# Nanobody variants against ribosomal protein uS10

The target was small ribosomal subunit protein uS10 from Lachnoclostridium phytofermentans.

Target sequence: MANQVMRITLKAYDHHLIDASAGKIIETVKKTGSKVSGPVPLPTKKEIVTVLRAVHKYKDSREQFEQRTHKRLIDIIAPTQKTVDALSRLEMPAGVYIDIKMKAK

Starting nanobody, numbered sequentially along the chain: QVQLVESGGGLVQPGGSLRLSCAASGFTFSDYDMTWVRQAPGKGPEWIAVIFSSGGTWRTDSTKGRFTISRDNAKNTLYLQMTSLKPEDTALYYCAKLKGRGFRILYRGPGTQVTVSS

Co-folded model of the target and the binder:
Amino acid sequence: MANQVMRITLKAYDHHLIDASAGKIIETVKKTGSKVSGPVPLPTKKEIVTVLRAVHKYKDSREQFEQRTHKRLIDIIAPTQKTVDALSRLEMPAGVYIDIKMKAK
Amino acid sequence: QVQLVESGGGLVQPGGSLRLSCAASGFTFSDYDMTWVRQAPGKGPEWIAVIFSSGGTWRTDSTKGRFTISRDNAKNTLYLQMTSLKPEDTALYYCAKLKGRGFRILYRGPGTQVTVSS
Repeated sequence: MANQVMRITLKAYDHHLIDASAGKIIETVKKTGSKVSGPVPLPTKKEIVTVLRAVHKYKDSREQFEQRTHKRLIDIIAPTQKTVDALSRLEMPAGVYIDIKMKAK
Repeated sequence: QVQLVESGGGLVQPGGSLRLSCAASGFTFSDYDMTWVRQAPGKGPEWIAVIFSSGGTWRTDSTKGRFTISRDNAKNTLYLQMTSLKPEDTALYYCAKLKGRGFRILYRGPGTQVTVSS
């Protein structure tokens, strides 16, 4: 009866990369027979970086750049030893950050 | 510099109990997920349980709830409490330090032998 739920949170600056990585994880988990939910997009974190440019010595000029952190959630319901082993062998591309935890009961 | 040293194995009769310990050094223990893995002769490695730095645990269905993973961050020690031991639990048990990318094992110890025999 143990309903263990494993939660994977993905973060990346590149939304194509995060969606491809989420798809790879989901495909891998399904092949091991475990039930999977997601990927669920979470709110994108936006950061603005302001750079001062000294183009005029009597007047400041500024540029702003936006940096976005995309997030996805995947839940794996009752992951088996096969599922854990398959996840241990996955290679994720550089630029994808992964956090794995057990969902609170 | 990373060291993981298992202890607490040995010969035990069926139905008995053991507590395995894994002493960790050379890294900030509380920052890392940790696992116990066993390997019996002629078989591939089997993931027994994982304990996450965030506090949750996963354990394999194959031991049917007889094994419990725990950690003491103040002592830099990982534990596996085994109860109702069976001959099929005979294996080399080792602990491992994980990276949070897909349960990648960064470092493992040499292991401690558990033998369950009448």

Every structure and outcome here was computed rather than measured, so please take each effect on binding as a prediction.

## The CDR2 aromatics and the CDR3 loop

We began with F52L and R101L. The binder's Phe52, in CDR2, rested against the target's Ile100, Lys101 and Met102, while its Arg101, in CDR3, only grazed target Ile98. Grafting these substitutions onto the starting design greatly loosened its predicted grip. No reliable bound arrangement emerged, so I had no new contacts to examine and could not divide the blame.

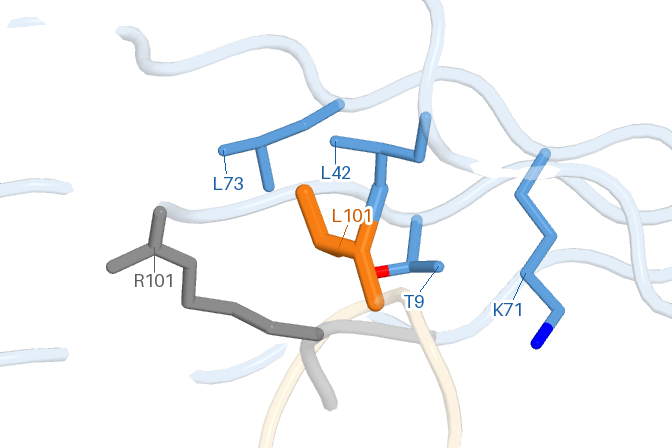
R101L, with the old binder laid onto the new pose, the old side chain in gray, the new one in orange, and target Thr9, Leu42, Lys71 and Leu73 in blue. Dashes in these pictures mark polar contacts in a single prediction; a bond that most other predictions lack is treated as absent in the text.

Next came W58I with G100I. The binder's Trp58 lay against target Gln4, Met6, Gln81, Val84 and Met102 and hydrogen-bonded to the backbone of Pro79, whereas its Gly100 had no lasting partner. In the model, the pair rendered the binder far less sticky, and its placement became uncertain. Isoleucine has neither tryptophan's broad face nor its ring NH, which may have mattered, though so might stiffening CDR3.

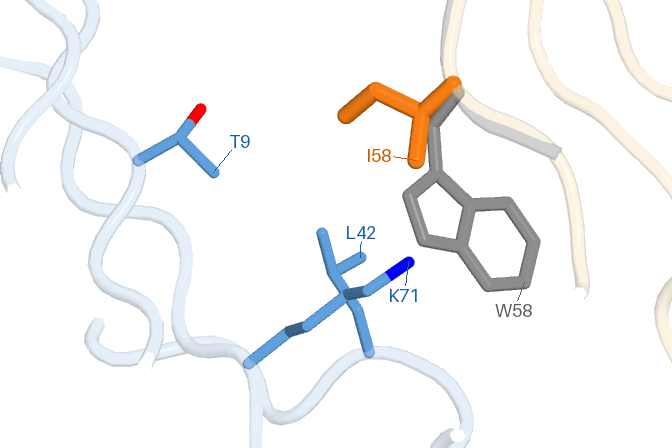
W58I near target Thr9, Leu42 and Lys71, with the old binder superimposed on the new pose.

Another variant combined S54W and R101V, where the binder's Ser54 had brushed target Lys101 and its Arg101 had brushed target Ile98. The way I saw it, this was a large loss for predicted binding. The model offered no trustworthy complex, and such faint original contacts did not explain why.

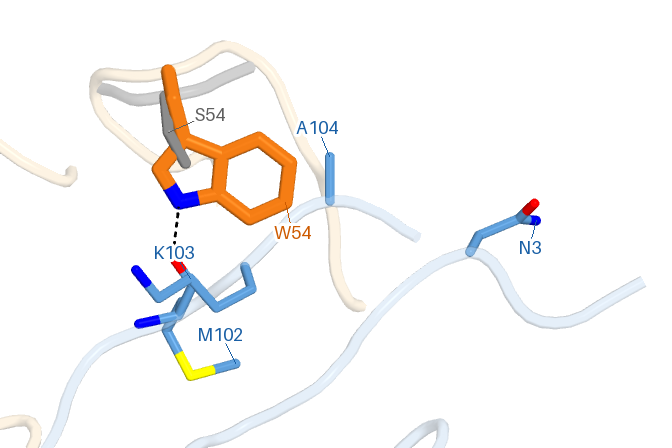
S54W near target Asn3, Met102, Lys103 and Ala104, with the old binder overlaid on the new pose.

Then W58V was paired with F103I. Binder Trp58 covered the target patch around Met6, Gln81 and Val84, and binder Phe103 sat against Met6, Val84, Leu87, Ser88 and Ile100. All told, this variant was predicted to bind much more weakly, with no dependable docking. Trading both rings for smaller, branched side chains probably left too much nonpolar surface uncovered.

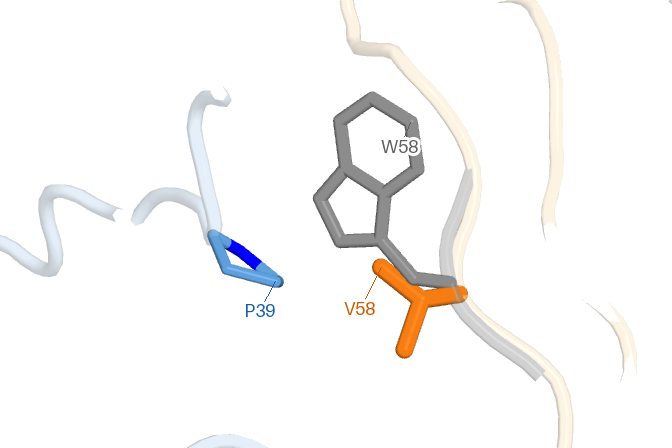
W58V near target Pro39, with the old binder laid onto the new pose.

## The CDR2 edge and the target helix

With the starting design still the incumbent, we came to T57Y and F103W. The binder's Thr57 skimmed target Gln4 and Met102, and its Phe103 lay between the target helix carrying Leu87 and the strand carrying Ile100. Grafting in the pair loosened the computed grip.

Both new side chains kept the old partners. The binder even added hydrogen bonds from its Pro45 and Arg101 backbones to target Gln81 and Ile100, respectively, and its Ser54 pressed against target Lys101. The contacts did not account for this loss.

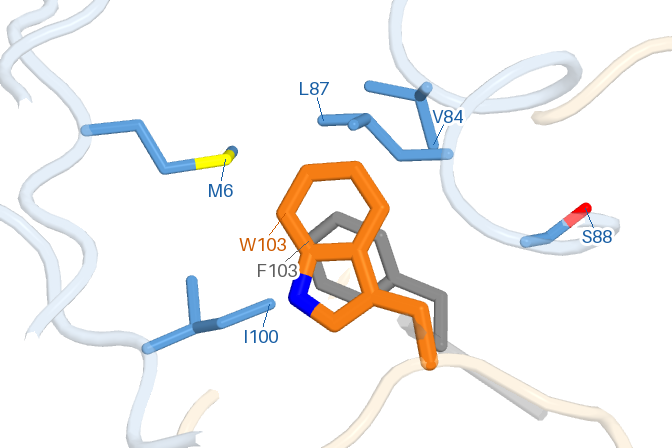
F103W among target Met6, Val84, Leu87, Ser88 and Ile100.

S54D and T57F changed two edge positions of the binder, Ser54 near target Lys101 and Thr57 near target Gln4 and Met102. In the model, they rendered the binder stickier, and this variant became the incumbent. Both new residues still touched those neighbors only lightly. Aspartate might have attracted the positive lysine from a distance, but the contacts gave no clear reason, and neither substitution was tested alone.

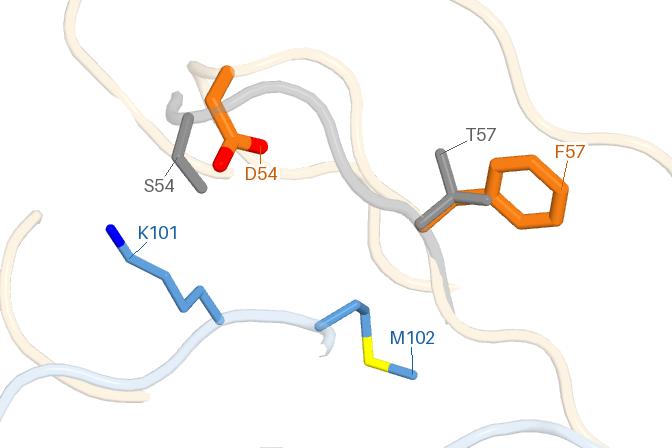
T57F and S54D beside target Lys101 and Met102.

On that background came F57Q and F103Q. The binder's Phe57 hardly met target Gln4 and Met102, while its Phe103 nestled among Met6, Val84, Leu87, Ser88 and Ile100. As I read it, this was a large loss for predicted binding, and no convincing complex formed. I suspected position 103, since burying a polar amide among mostly nonpolar groups is costly.

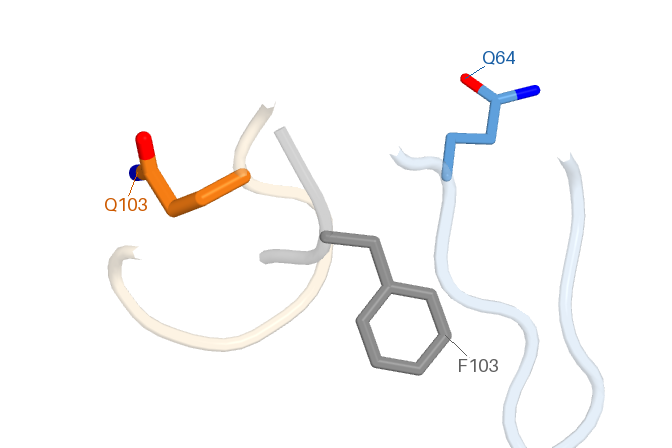
F103Q near target Gln64, with the old binder superimposed on the new pose.

## Aromatic and arginine contacts

The next variant carried F52K and R104F. In the incumbent, binder Phe52 covered the target strand from Ile100 to Met102, and binder Arg104 just reached target Ser88. All told, the variant was expected to bind far more weakly. Its position was unresolved, but a lysine at 52 would have put positive charge beside target Lys101 while removing a ring, a plausible part of the cost.

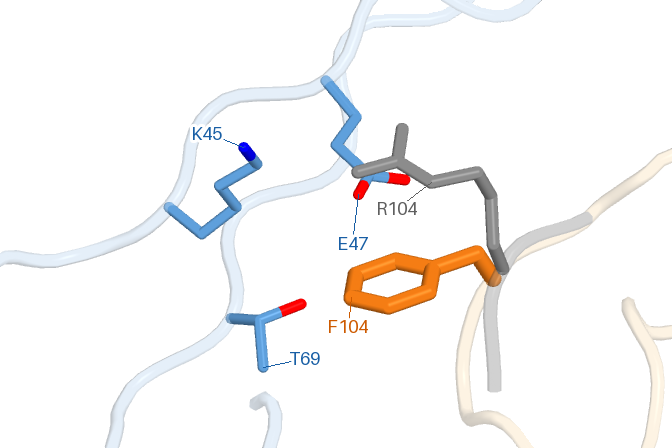
R104F near target Lys45, Glu47 and Thr69, with the old binder overlaid on the new pose.

W58Y and R59Q altered neighbors in CDR2. The binder's Trp58 now also lay against target Pro79 and Thr80, keeping its hydrogen bond, and the backbone of its Arg59 bonded to target Gln4. Grafting these onto the incumbent sharply loosened its predicted grip and left no credible pose. Glutamine can offer the same backbone bond, so my guess was that tyrosine could not reproduce tryptophan's shape and bonding geometry.

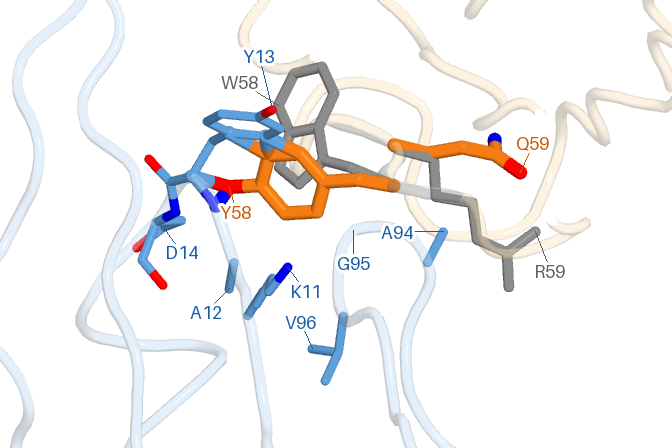
W58Y and R59Q near target Lys11 to Asp14 and Ala94 to Val96, with the old binder laid onto the new pose.

## CDR3 between the target helix and strand

Then came F57T, restoring the threonine, together with R101G. The binder's Phe57 had skimmed target Gln4 and Met102, and its Arg101 had been leaning on and hydrogen-bonding to target Tyr97. In the model, the pair rendered the binder slightly stickier, so the incumbent now carried S54D and R101G.

Thr57 kept the same faint contacts, and Gly101 lightly met target Ile98 and Asp99. Glycine perhaps let the loop settle more easily beside the strand, although the contacts did not establish that.

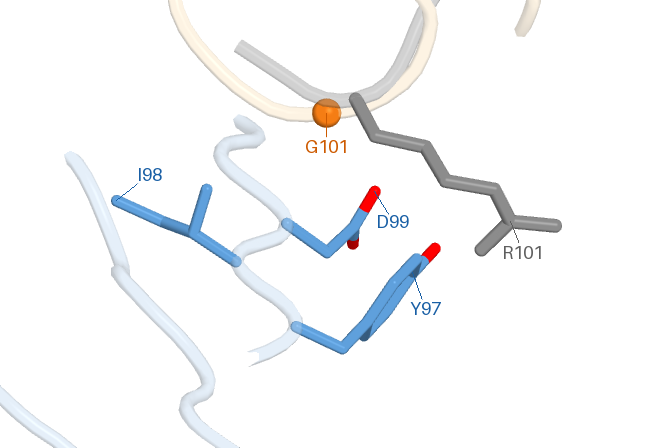
R101G beside target Tyr97, Ile98 and Asp99.

T57F then returned alongside F103L. Binder Thr57 lay at the fringe of target Gln4 and Met102, and binder Phe103 contacted Met6, Val84, Leu87, Ser88 and Ile100. The way I saw it, this was a slight gain for predicted binding, and both substitutions joined the incumbent.

Phe57 remained peripheral. Leu103 kept only target Leu87, Ser88 and Ile100, but binder Gly101 gained a hydrogen bond with Ile100, backbone to backbone. The smaller leucine may have suited this glycine-containing loop while preserving nonpolar contact.

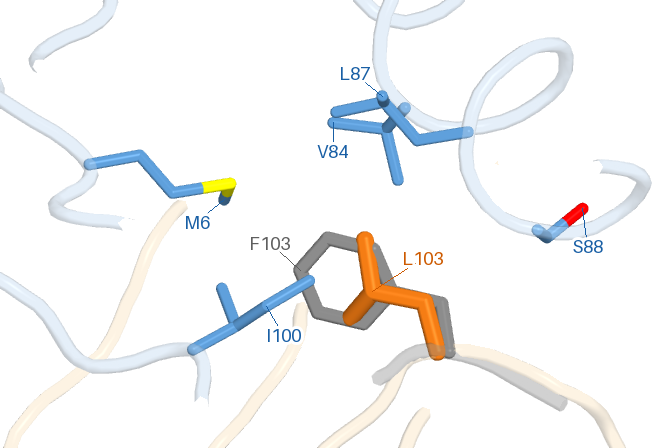
F103L among target Met6, Val84, Leu87, Ser88 and Ile100.

W58Y and R59Q were tried again on this incumbent. The binder's Trp58 still spanned its target patch and bonded to Pro79, and its Arg59 backbone still held target Gln4. All told, the variant was computed to bind far more weakly, with no reliable placement. The altered CDR3 apparently could not compensate for these CDR2 changes.

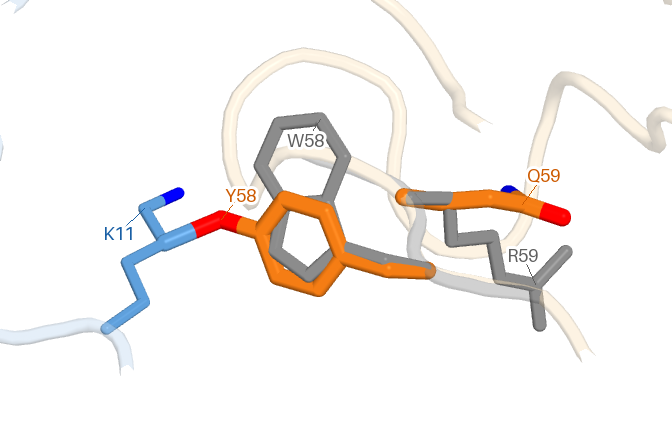
W58Y and R59Q near target Lys11, with the old binder superimposed on the new pose.

G101F and L103F put two rings into CDR3. The binder's Gly101 had been making backbone hydrogen bonds with target Asp99 and Ile100, and its Leu103 touched Leu87, Ser88 and Ile100. Grafting the rings onto the incumbent loosened its modelled grip.

Phe103 regained target Met6 and Val84, but Phe101 merely grazed Ile98 and Asp99 without the backbone bonds, and binder Arg104 lost a salt bridge to target Glu91. I inferred that the added bulk had shifted the loop.

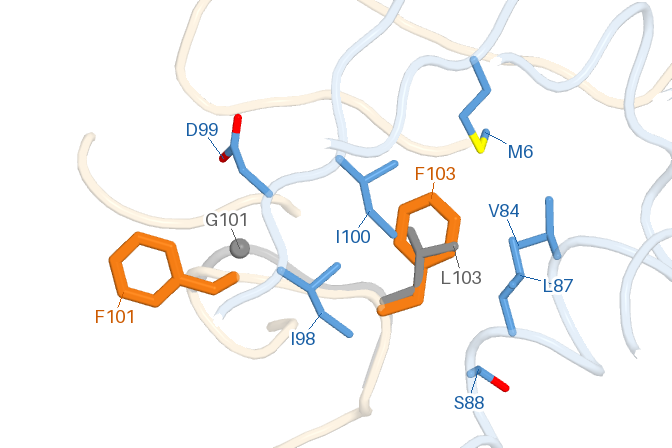
L103F and G101F with target Met6, Val84, Leu87, Ser88, Ile98, Asp99 and Ile100.

## The target strand and the loop around Glu91

Next were F52L and G101L. Both binder positions faced the same target strand, Phe52 lying over Ile100, Lys101 and Met102, and Gly101 pairing with the backbone of Asp99 and Ile100. In the model, these substitutions rendered the binder less sticky.

Leu52 retained only target Lys101, and Leu101 exchanged backbone pairing for contact with target Met92 and Ile98. Binder Leu103 moved from target Leu87 to Met6, and the bridge to target Glu91 disappeared. A new salt bridge from binder Asp54 to target Lys101 and a backbone bond from binder Gly102 to target Ser88 seemed insufficient to repay those losses.

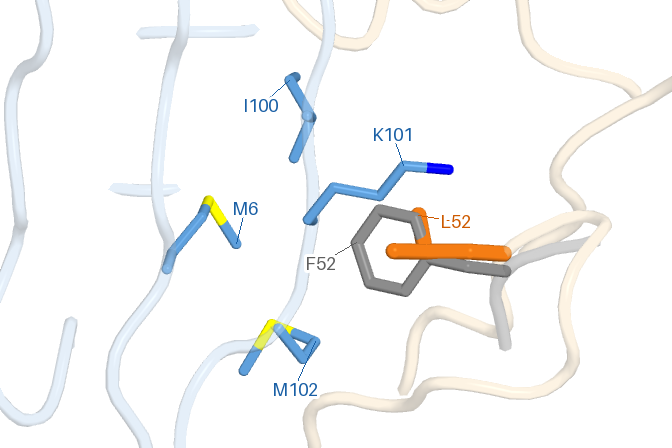
F52L beside target Met6, Ile100, Lys101 and Met102.

F57R came with R104S. The binder's Phe57 had only brushed target Gln4 and Met102, while its Arg104 formed the salt bridge with target Glu91. To my eye, this was essentially a non-event for predicted binding, and the incumbent stayed.

Arg57 was just as peripheral, Ser104 hydrogen-bonded to the backbone of target Ser88, and binder Gly101 lost its bond to target Ile100. Either the lost interactions were worth little or other changes offset them.

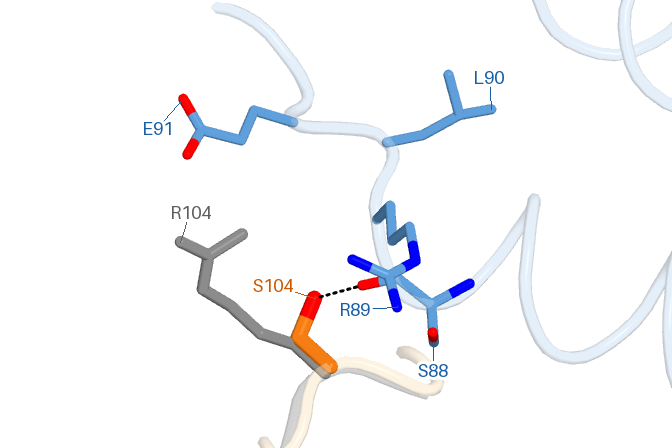
R104S beside target Ser88, Arg89, Leu90 and Glu91.

F52L was also combined with G101M, again replacing the binder's ring over target Ile100 to Met102 and its glycine paired with Asp99 and Ile100. All told, this variant was predicted to bind more weakly.

This time Leu52 kept all of phenylalanine's partners, while Met101 lost the backbone bonds and only skimmed target Met92, Pro93, Val96 and Ile98. Binder Asp54 bridged to target Lys101, and binder Leu103 traded target Leu87 for Met6 and Val84. Lost strand pairing was common to phenylalanine, leucine and methionine at 101 on this incumbent, making it a likely contributor, though none was tried alone.

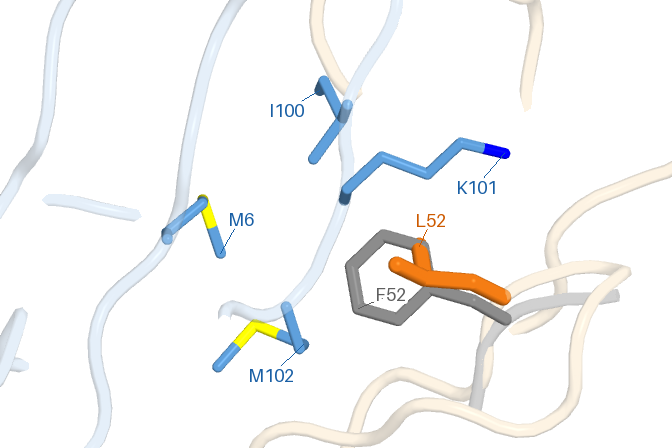
F52L with target Met6, Ile100, Lys101 and Met102.

F52W and W58H exchanged one ring for another at each site. Binder Phe52 lay along target Ile100 to Met102, and binder Trp58 reached from Gln4 and Met6 across to Pro79 and Val84. Grafting these onto the incumbent greatly loosened its expected grip, and the model could not place the binder with confidence. Histidine may have been too small for its patch, tryptophan too large for its own, or both.

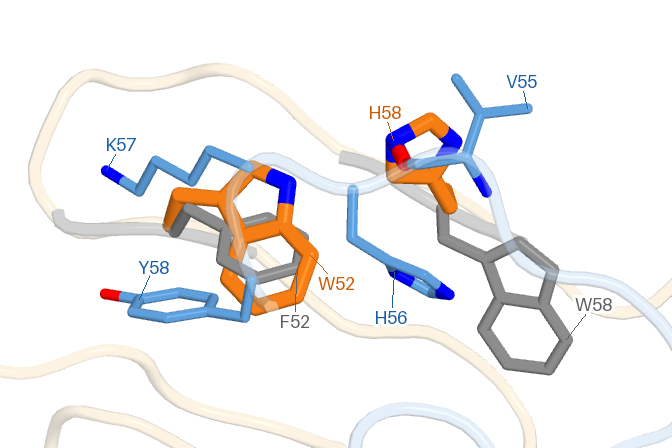
W58H and F52W near target Val55, His56, Lys57 and Tyr58, with the old binder overlaid on the new pose.

## The whole interface

The best design of the series carried S54D, T57F, R101G and F103L. Its predicted binding was far better than that of the start, and its interface was modelled with confidence.

Final sequence: QVQLVESGGGLVQPGGSLRLSCAASGFTFSDYDMTWVRQAPGKGPEWIAVIFSDGGFWRTDSTKGRFTISRDNAKNTLYLQMTSLKPEDTALYYCAKLKGGGLRILYRGPGTQVTVSS

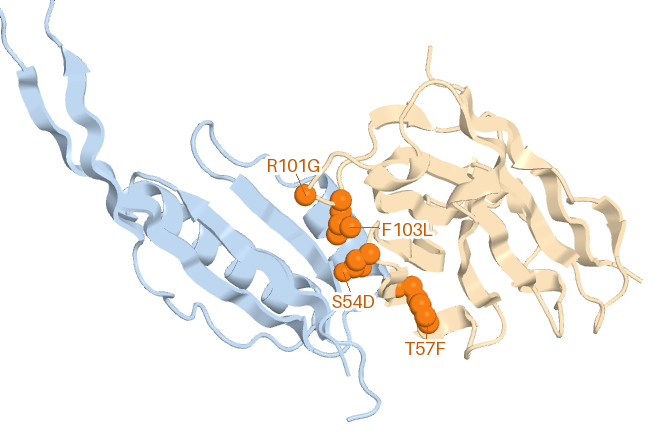
The final complex, with the target in pale blue, the binder in pale orange and the side chains that differ from the start as orange spheres.

So what did this target want? The predictions favored tryptophan at binder position 58, combining broad coverage with a hydrogen bond to target Pro79, and phenylalanine at 52 over the target strand. Every variant replacing either fared worse, although each carried a second substitution. The binder's framework residues Glu46 and Trp47 held the target helix, with Trp47 bonding to Gln81 and Asp85, but they were never varied.

In CDR3, the predictions favored glycine at 101, its backbone paired with target Asp99 and Ile100, together with a moderately sized nonpolar residue, leucine, at 103. Aspartate at binder position 54 appeared to suit the nearby target Lys101, while positions 57 and 104 looked more forgiving.

The models argued against shrinking the binder's Trp58, putting positive charge at 52, placing bulky nonpolar groups at 101, or making 103 polar or oversized. They favored keeping the CDR2 rings in place and letting CDR3 lie close along the target strand.